A minibinder and its mutants against an ADF-H domain protein

The starting design is a 64-residue minibinder that lays two helices and the loop between them against an ADF-H domain-containing protein from Pentapetalae.

Target: MANAASGMAVEDDCKLKFLDLKAKRCYRFIVFKIDGQQVVVEKLGSPDESYDDFTNSLPADECRYAVFDFDFTTNENVQKSKIVFVAWSPDTSRVRMKMVYASSKDRFKRELDGIQVELQATDPSEMSLDIVKARAV

Starting design: SLSERDEEEFYRFFKRNEEYVLELMRQGFTLEELESMAAFFVRPGDRNRLEAFERGLRRLLRER

In silico complex, binder last:
């Protein structure tokens, strides 16, 4: 059983920063990228950054993973908060990159306990508030 | 039932990108992880294209 040779590794800081987001709410979002043969933290979004700041941090032609702490009000005027995982895969990204991110996704998600909503997106319109709310029910 | 056209389409796609598929295999990605790539290439719920994707990939891998 070749555990170290089994797919993509996850740098410890990914899990630590995710726990900080979940438990301490000190980040609005985290952007991750695959660097070599491991997933690493690329960017930490401060609590005062907006959803637009998050979507603008995703490159137009490269894949990323991300999580964000999404606060919203339902149509019944109820406040809710969900931790959303995003697999960002723009159509213009390279095929090799798409294959690596697609194949690594489930293993990476298993490192992030507490994901409540998962989205696959090729552009920001696929991450609209309506889409997130629909997935959150 | 499975479309021969869709399977041939995916096989040709994997063949054009064979070096990347083989690179993932060498890195230790499992067949199940490679098949999960379908989530990025096939609309959810399209069972015929999902089966075509898997058959196209397996066809490439049998040939190596």
């Amino acid at each position: 059983m070749a555990n170290a040779a089994s797919g993509m590794a996850v740098e410890d800081d990914c899990k630590l920063k995710f726990l900080d987001l979940k438990a301490k709410r000190c980040y609005r979002f985290i952007v991750f990228k695959i660097d070599g043969q491991q997933v690493v933290v690329e960017k930490l979004g401060s609590p005062d950054e907006s959803y637009d700041d998050f979507t603008n941090s995703l490159p137009a032609d490269e894949c990323r993973y991300a999580v964000f702490d999404f606060d919203f009000t339902t149509n019944e005027n109820v406040q809710k908060s969900k931790i959303v995982f995003v697999a960002w895969s723009p159509d213009t990204s390279r095929v090799r990159m798409k294959m690596v991110y697609a194949s690594s996704k489930d293993r990476f998600k298993r490192e992030l306990d507490g994901i409540q909503v998962e989205l696959q997106a090729t552009d920001p319109s696929e991450m609209s508030l309506d889409i997130v709310k629909a997935r959150a029910v | 039932s499975l479309s021969e056209r869709d399977e041939e389409e995916f096989y040709r796609f994997f063949k054009r990108n064979e070096e990347y598929v083989l690179e993932l295999m060498r890195q230790g990605f499992t067949l199940e992880e490679l098949e999960s790539m379908a989530a990025f290439f096939v609309r959810p719920g399209d069972r015929n294209r999902l089966e075509a994707f898997e058959r196209g990939l397996r066809r490439l891998l049998r040939e190596r």

Much of the contact is with one target helix. Its Met99 is surrounded by the binder's Phe13, Phe14, Asn17 and Tyr20 from helix 1 and Met37 from helix 2. The binder's Gln27 and Phe29 reach the target's N-terminal loop, while its Phe40 lies between the target helix and the neighbouring strands.

All structures and binding outcomes here are computed, and none has been measured. Each mutant carries one swap in the binder and is compared with the parent sequence, meaning the best design up to that point.

The N17F mutant is predicted to associate with the target far less readily than the parent sequence. Asn17, on binder helix 1, rests against the target's Met99, and with phenylalanine there the binder can no longer be placed reliably. A ring beside methionine is reasonable chemistry, but this spot may be too crowded for one.

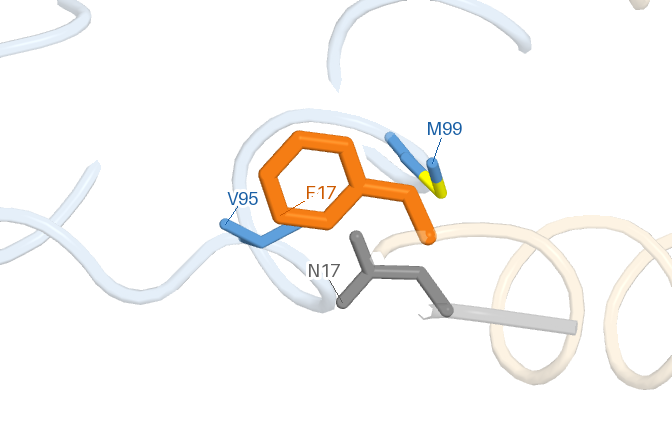
N17F laid onto the parent's pose, with the old side chain gray, the new one orange and target Val95 and Met99 blue. In every panel, a dashed line is a polar contact in that particular model; the text counts only contacts that most of the models share.

The prediction places S36Y far below the parent sequence. Ser36, on binder helix 2, only grazes the target's Ala102 and Ser103, and the mutant has no convincing bound arrangement. I suspect the gap between the helices admits serine but not tyrosine.

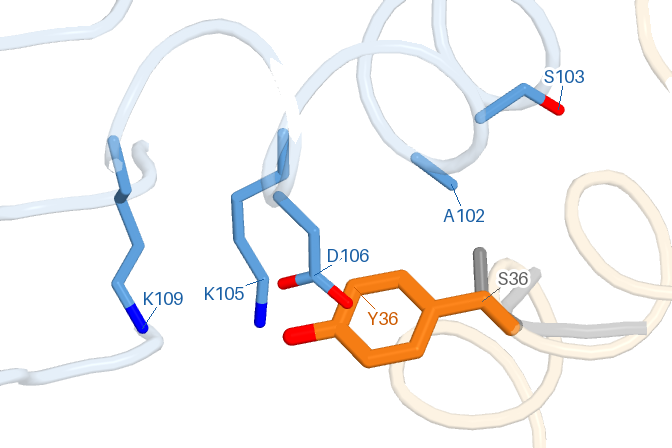
S36Y laid onto the parent's pose, near target Ala102, Ser103 and Asp106.

When you put E33R into the binder, predicted affinity rises. Glu33, on helix 2, hardly reaches the target's Ser103 and Arg107, whereas arginine forms a salt bridge with target Asp106, despite the like charge of target Arg110 nearby. The binder's Arg43 also gains a hydrogen bond to target Thr122. Offering the aspartate a positive partner plausibly helps, and this mutant becomes the parent sequence.

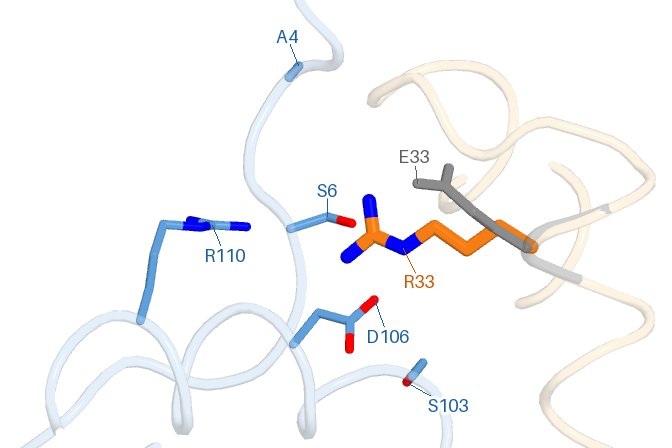
E33R, with the old binder laid onto the new pose, near target Ser103, Asp106 and Arg110.

As far as predicted binding goes, Q27A is highly detrimental. In the current parent sequence, Gln27 sits at the end of helix 1 and leans on Ser6 in the target's N-terminal loop. Alanine leaves the binder's position uncertain, perhaps because a methyl group cannot reach that loop.

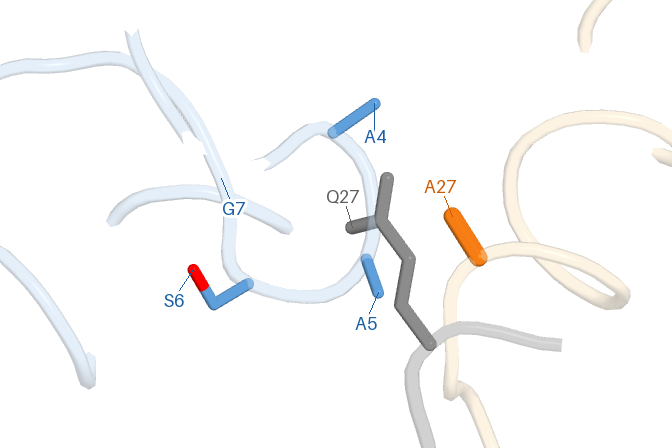
Q27A beside target Ala4, Ala5, Ser6 and Gly7.

Q27L appears to impair modelled binding severely. Leucine keeps much of the bulk that the binder's Gln27 sets against target Ser6, yet no dependable complex emerges. Size alone seems insufficient, and a polar amide may be a better neighbour for this loop.

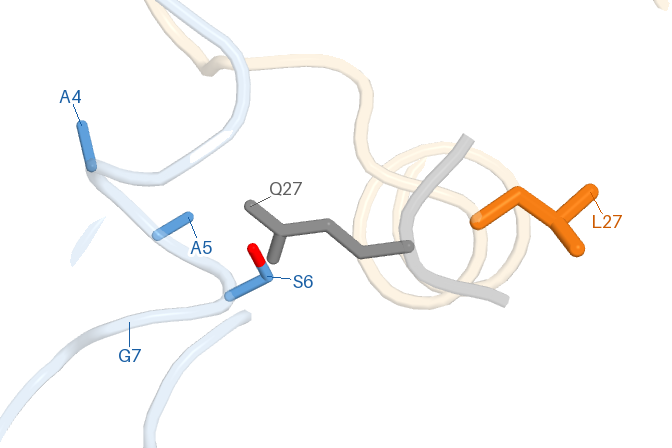
Q27L with the target's Ala4 through Gly7.

The model says R33H weakens the interface. The salt bridge from the binder's Arg33 to target Asp106 disappears, and histidine makes no lasting contact in its place. Shorter and mostly uncharged, it probably cannot engage the target from here, so arginine stays.

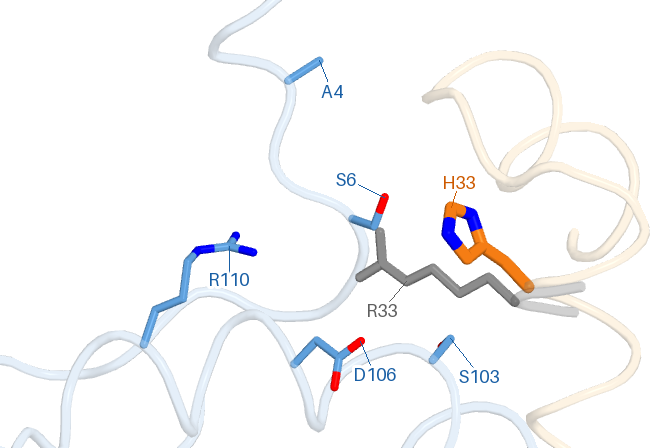
R33H near target Ser103, Asp106 and Arg110.

The F29T mutant is expected to bind far less readily than the parent sequence. Phe29, in the binder's connecting loop, touches both Ser6 and Ser103 of the target. Threonine hydrogen-bonds to Ser6 but gives up Ser103. Elsewhere, binder Phe14 gains contact with target Met99, while binder Tyr20 loses target Arg96. The new hydrogen bond apparently cannot replace a ring spanning two parts of the target.

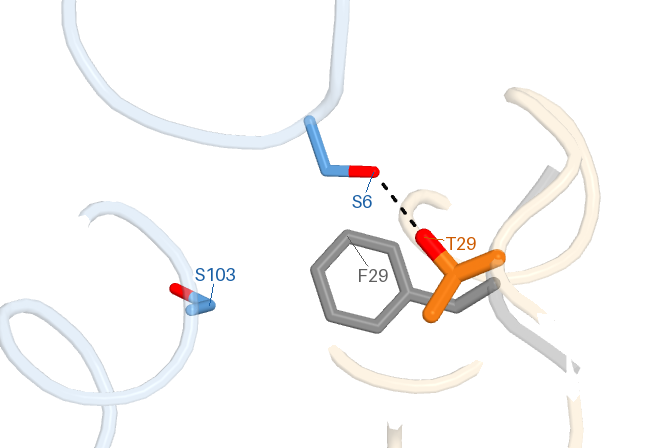
F29T with target Ser6 and Ser103.

F41Y comes out below the parent sequence in the prediction. Phe41, on binder helix 2, nestles against the target's Val95, Lys98 and Met99. Tyrosine merely brushes Val95, and the binder sits differently. Its hydroxyl may be hard to accommodate among these largely nonpolar side chains, though the shift makes a purely local explanation uncertain.

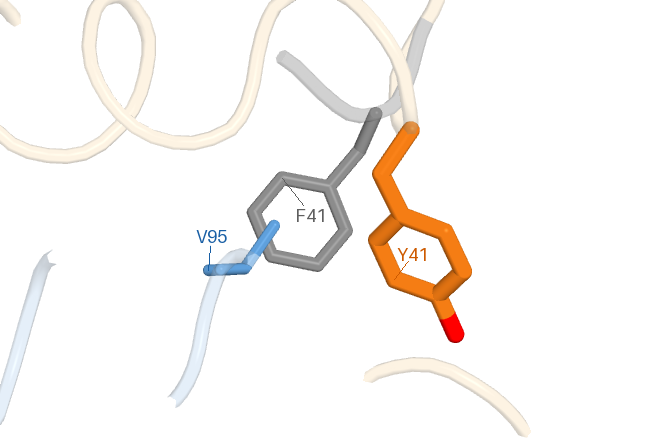
F41Y near target Val95, with the old binder laid onto the new pose.

Put R43V into the binder and computed affinity falls sharply. Arg43, in the loop after helix 2, forms salt bridges with the target's Asp91, Asp123 and Glu126 and a hydrogen bond to its Thr122. Valine has neither the charge nor the reach for this acidic patch, which likely explains why the mutant finds no well-defined position.

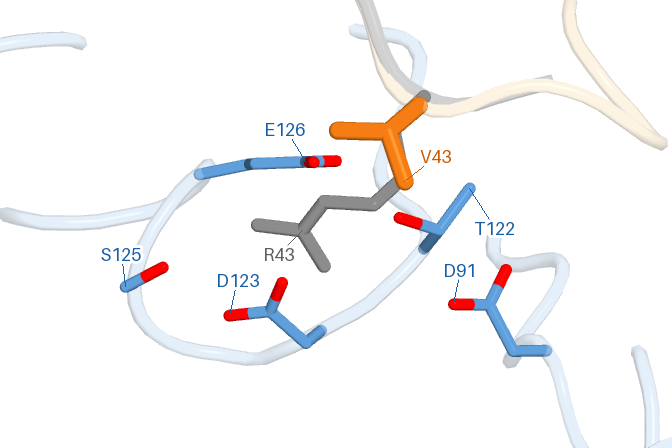
R43V with target Asp91, Thr122, Asp123 and Glu126.

For modelled binding, Q27N is very damaging. Asparagine retains the amide of the binder's Gln27 on a chain one methylene shorter, but the complex becomes too uncertain to tell whether it reaches target Ser6. Taken with alanine and leucine, this suggests that both length and polarity matter here.

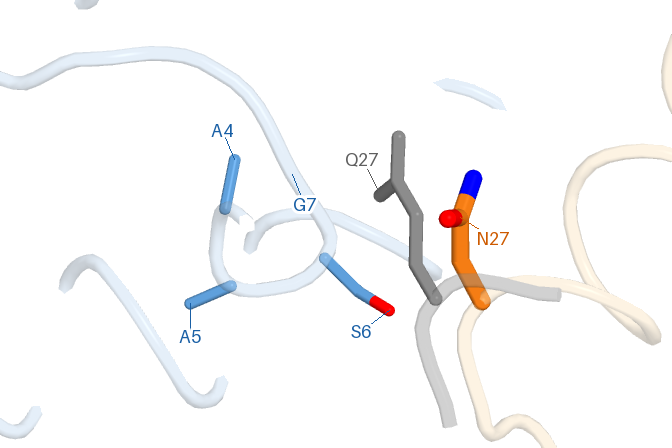
Q27N alongside target Ala4, Ala5, Ser6 and Gly7.

F40Y appears, in the prediction, to impair binding greatly. Phe40, on binder helix 2, is enclosed by the target's Ala87, Ser89, Tyr101, Ala102, Lys105 and Gln120, and its backbone hydrogen-bonds to target Ser89 and Lys98. The tyrosine version cannot be positioned with confidence. The pocket probably fits phenylalanine too closely to accept an added hydroxyl.

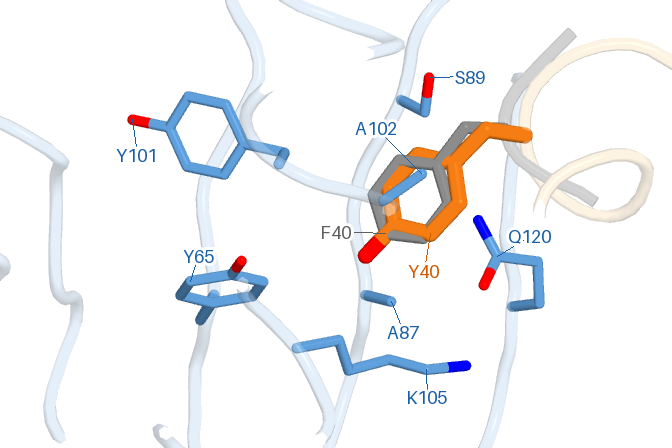
F40Y among target Tyr65, Ala87, Ser89, Tyr101, Ala102, Lys105 and Gln120.

According to the model, F29Y weakens the interface. The ring in the binder's loop still lies against target Ser103, and tyrosine adds a hydrogen bond to that residue's backbone, but contact with target Ser6 is gone. The penalty is smaller than with threonine. Each replacement holds just one of the serines, so phenylalanine's advantage may be that it bridges them.

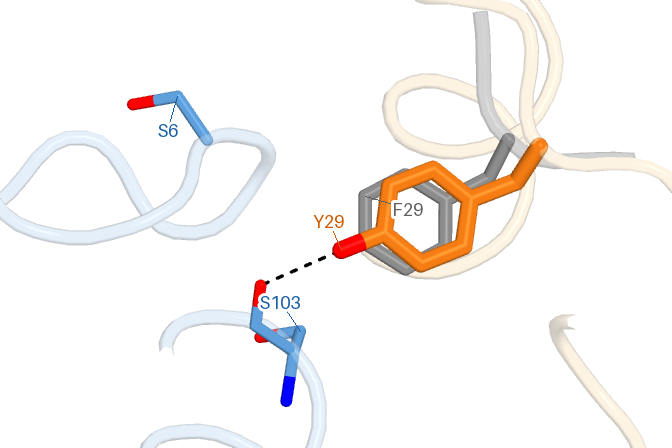
F29Y beside target Ser6 and Ser103.

The Y20E mutant is predicted to associate much less readily than the parent sequence. Tyr20, on binder helix 1, spreads over the target's Arg96, Met99 and Val100 and hydrogen-bonds to its Ser103. Glutamate might in principle pair with that arginine, but no credible complex results. It presumably loses the ring's broad contact and puts a charge against nonpolar surface.

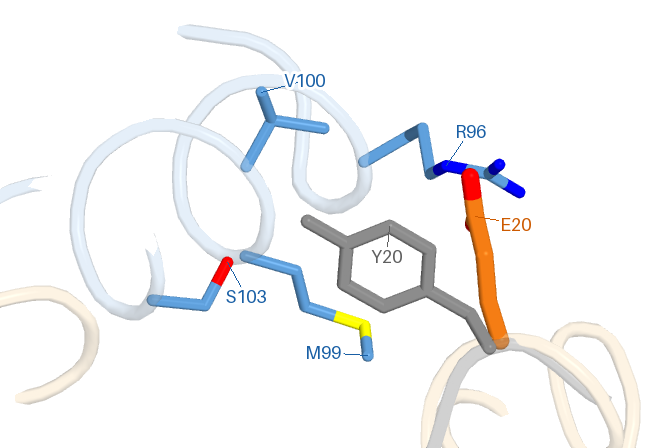
Y20E laid onto the parent's pose, with target Arg96, Met99, Val100 and Ser103.

The calculation ranks G28L far below the parent sequence. Gly28, in the loop just after binder helix 1, only skims the target's Asn3 and Ala4, so lost contacts hardly explain why the mutant's placement is unresolved. The turn may need a backbone shape that favors glycine, or leucine may crowd the target's N-terminus.

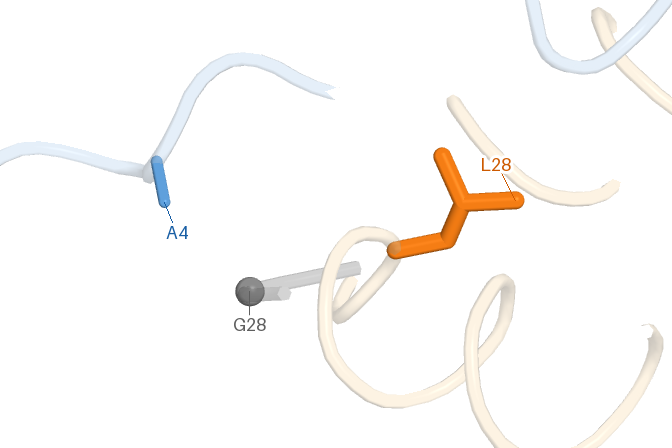
G28L laid onto the parent's pose, near target Ala4.

With A39N in the binder, predicted affinity drops steeply. Ala39, on helix 2, sits against Gln120 on a target strand, and asparagine leaves no trustworthy binding mode. A larger, polar side chain may not fit there and could disturb the binder's adjacent Phe40.

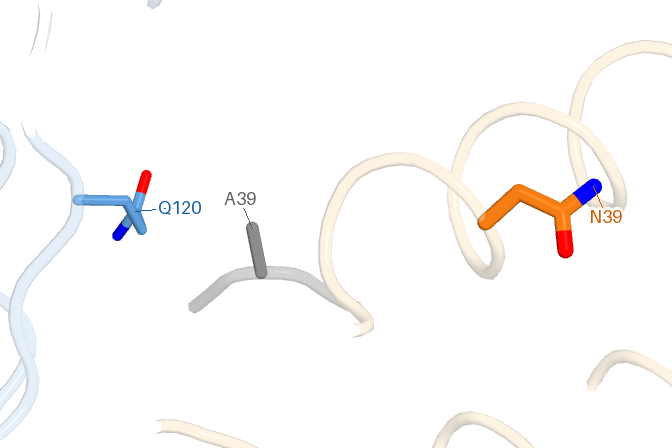
A39N laid onto the parent's pose, beside target Gln120.

As far as computed binding goes, E19D is beneficial. Glu19, on binder helix 1, has no persistent partner, whereas aspartate forms a salt bridge with target Arg96. The binder's Phe14 also picks up target Met99, and its Asn17 picks up Arg96. In exchange, binder Arg33 loses its salt bridge to target Asp106, binder Met37 its contact with target Ser103, and binder Arg43 its hydrogen bond to target Thr122. My reading is that the shorter acid seats helix 1 well enough to outweigh those losses. The swap joins E33R in the parent sequence.

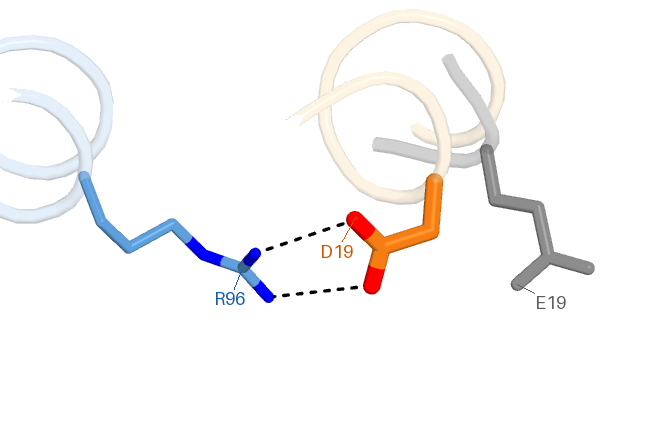
E19D with target Arg96.

Y20Q appears to impair predicted binding badly. Glutamine can form hydrogen bonds, as the binder's Tyr20 does with target Ser103, but lacks the flat face that covers target Arg96, Met99 and Val100. The binder's placement becomes unreliable, as it does with glutamate, which points to the missing ring more than to charge.

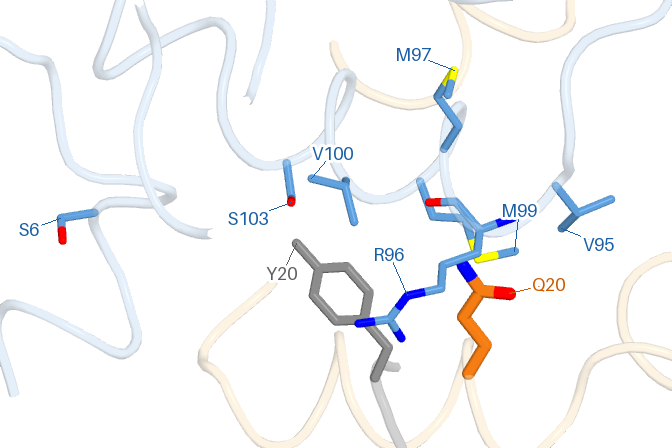
Y20Q among target Arg96, Met99, Val100 and Ser103.

The model says R16E strengthens the interface. Neither arginine nor glutamate at this position on binder helix 1 makes a sustained contact with the target, so the contacts do not explain the gain. Possibly a more negative helix suits the target's basic Arg96 and Lys98 at a distance. The swap is carried forward with E19D and E33R.

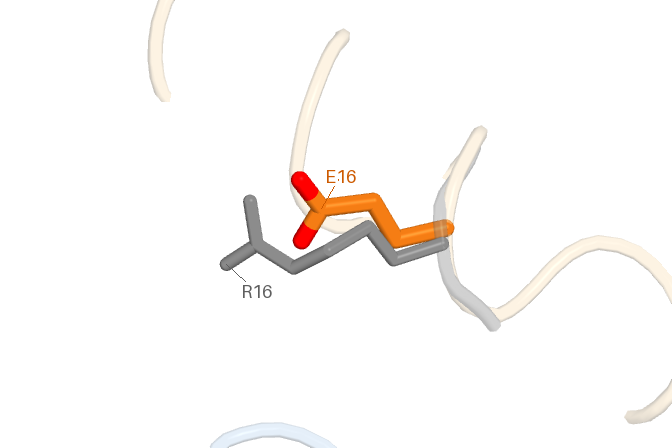
R16E, with no target residue close enough to be drawn.

The F14L mutant is expected to associate far less readily than the parent sequence. Phe14, on binder helix 1, presses against target Met99, which leucine scarcely reaches. Aromatic rings pair well with methionine, and the smaller side chain probably leaves a gap, so phenylalanine is retained.

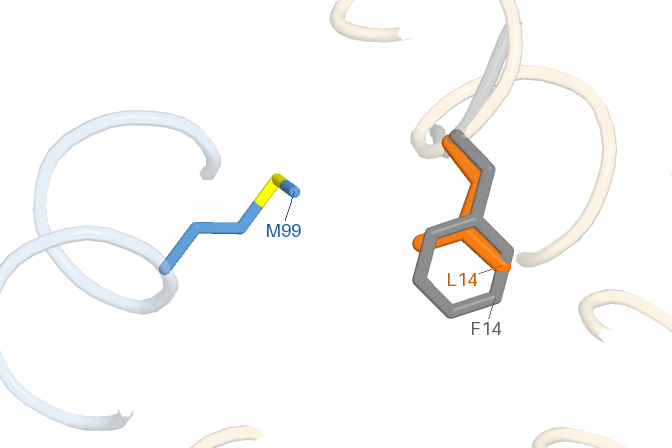
F14L beside target Met99.

The best design in the series is R16E/E19D/E33R, which is predicted to bind far better than the starting design and has a confidently modelled interface.

Final design: SLSERDEEEFYRFFKENEDYVLELMRQGFTLERLESMAAFFVRPGDRNRLEAFERGLRRLLRER

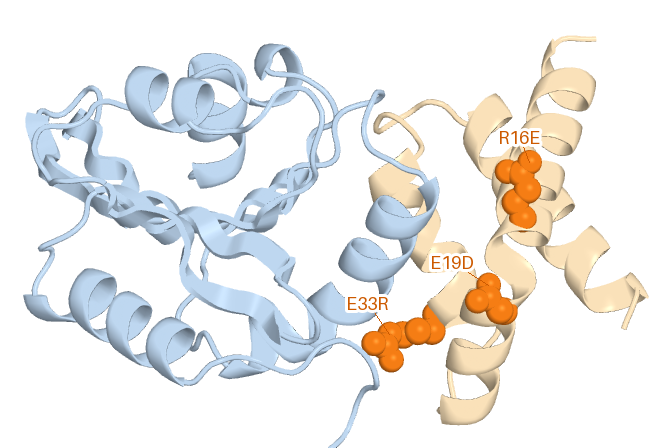
The whole final complex, with the target pale blue, the binder pale orange and the side chains of R16E/E19D/E33R as orange spheres.

What the predictions favor against this target is a closely fitted, largely aromatic surface over its helix from Val95 to Ser103. The binder's Phe14, Tyr20, Met37 and Phe41 gather around target Met99, and its Phe40 fills the pocket between that helix and the strands. Binder Phe29 spans target Ser6 and Ser103. Phenylalanine is preferred to tyrosine at binder positions 29, 40 and 41, and to leucine at 14. Position 20 favors tyrosine, whose hydroxyl has a partner in target Ser103, over glutamate or glutamine.

Around that core, the predictions favor complementary charge: binder Asp19 for target Arg96, and binder Arg43 for target Asp123 and Glu126. Arginine is the best residue tried at binder position 33, although in the final design it hydrogen-bonds to the backbone of target Ser103, so its value need not rest on a salt bridge. Glutamate is preferred to arginine at binder position 16 without any steady contact.

The binder also fares best in the models with a long polar glutamine at 27 and with the compact Asn17, Gly28, Ser36 and Ala39. The things to avoid are added bulk at those compact positions, hydroxyls on the phenylalanines at 29, 40 and 41, and the loss of an interface ring or of the arginine that faces the target's acidic patch.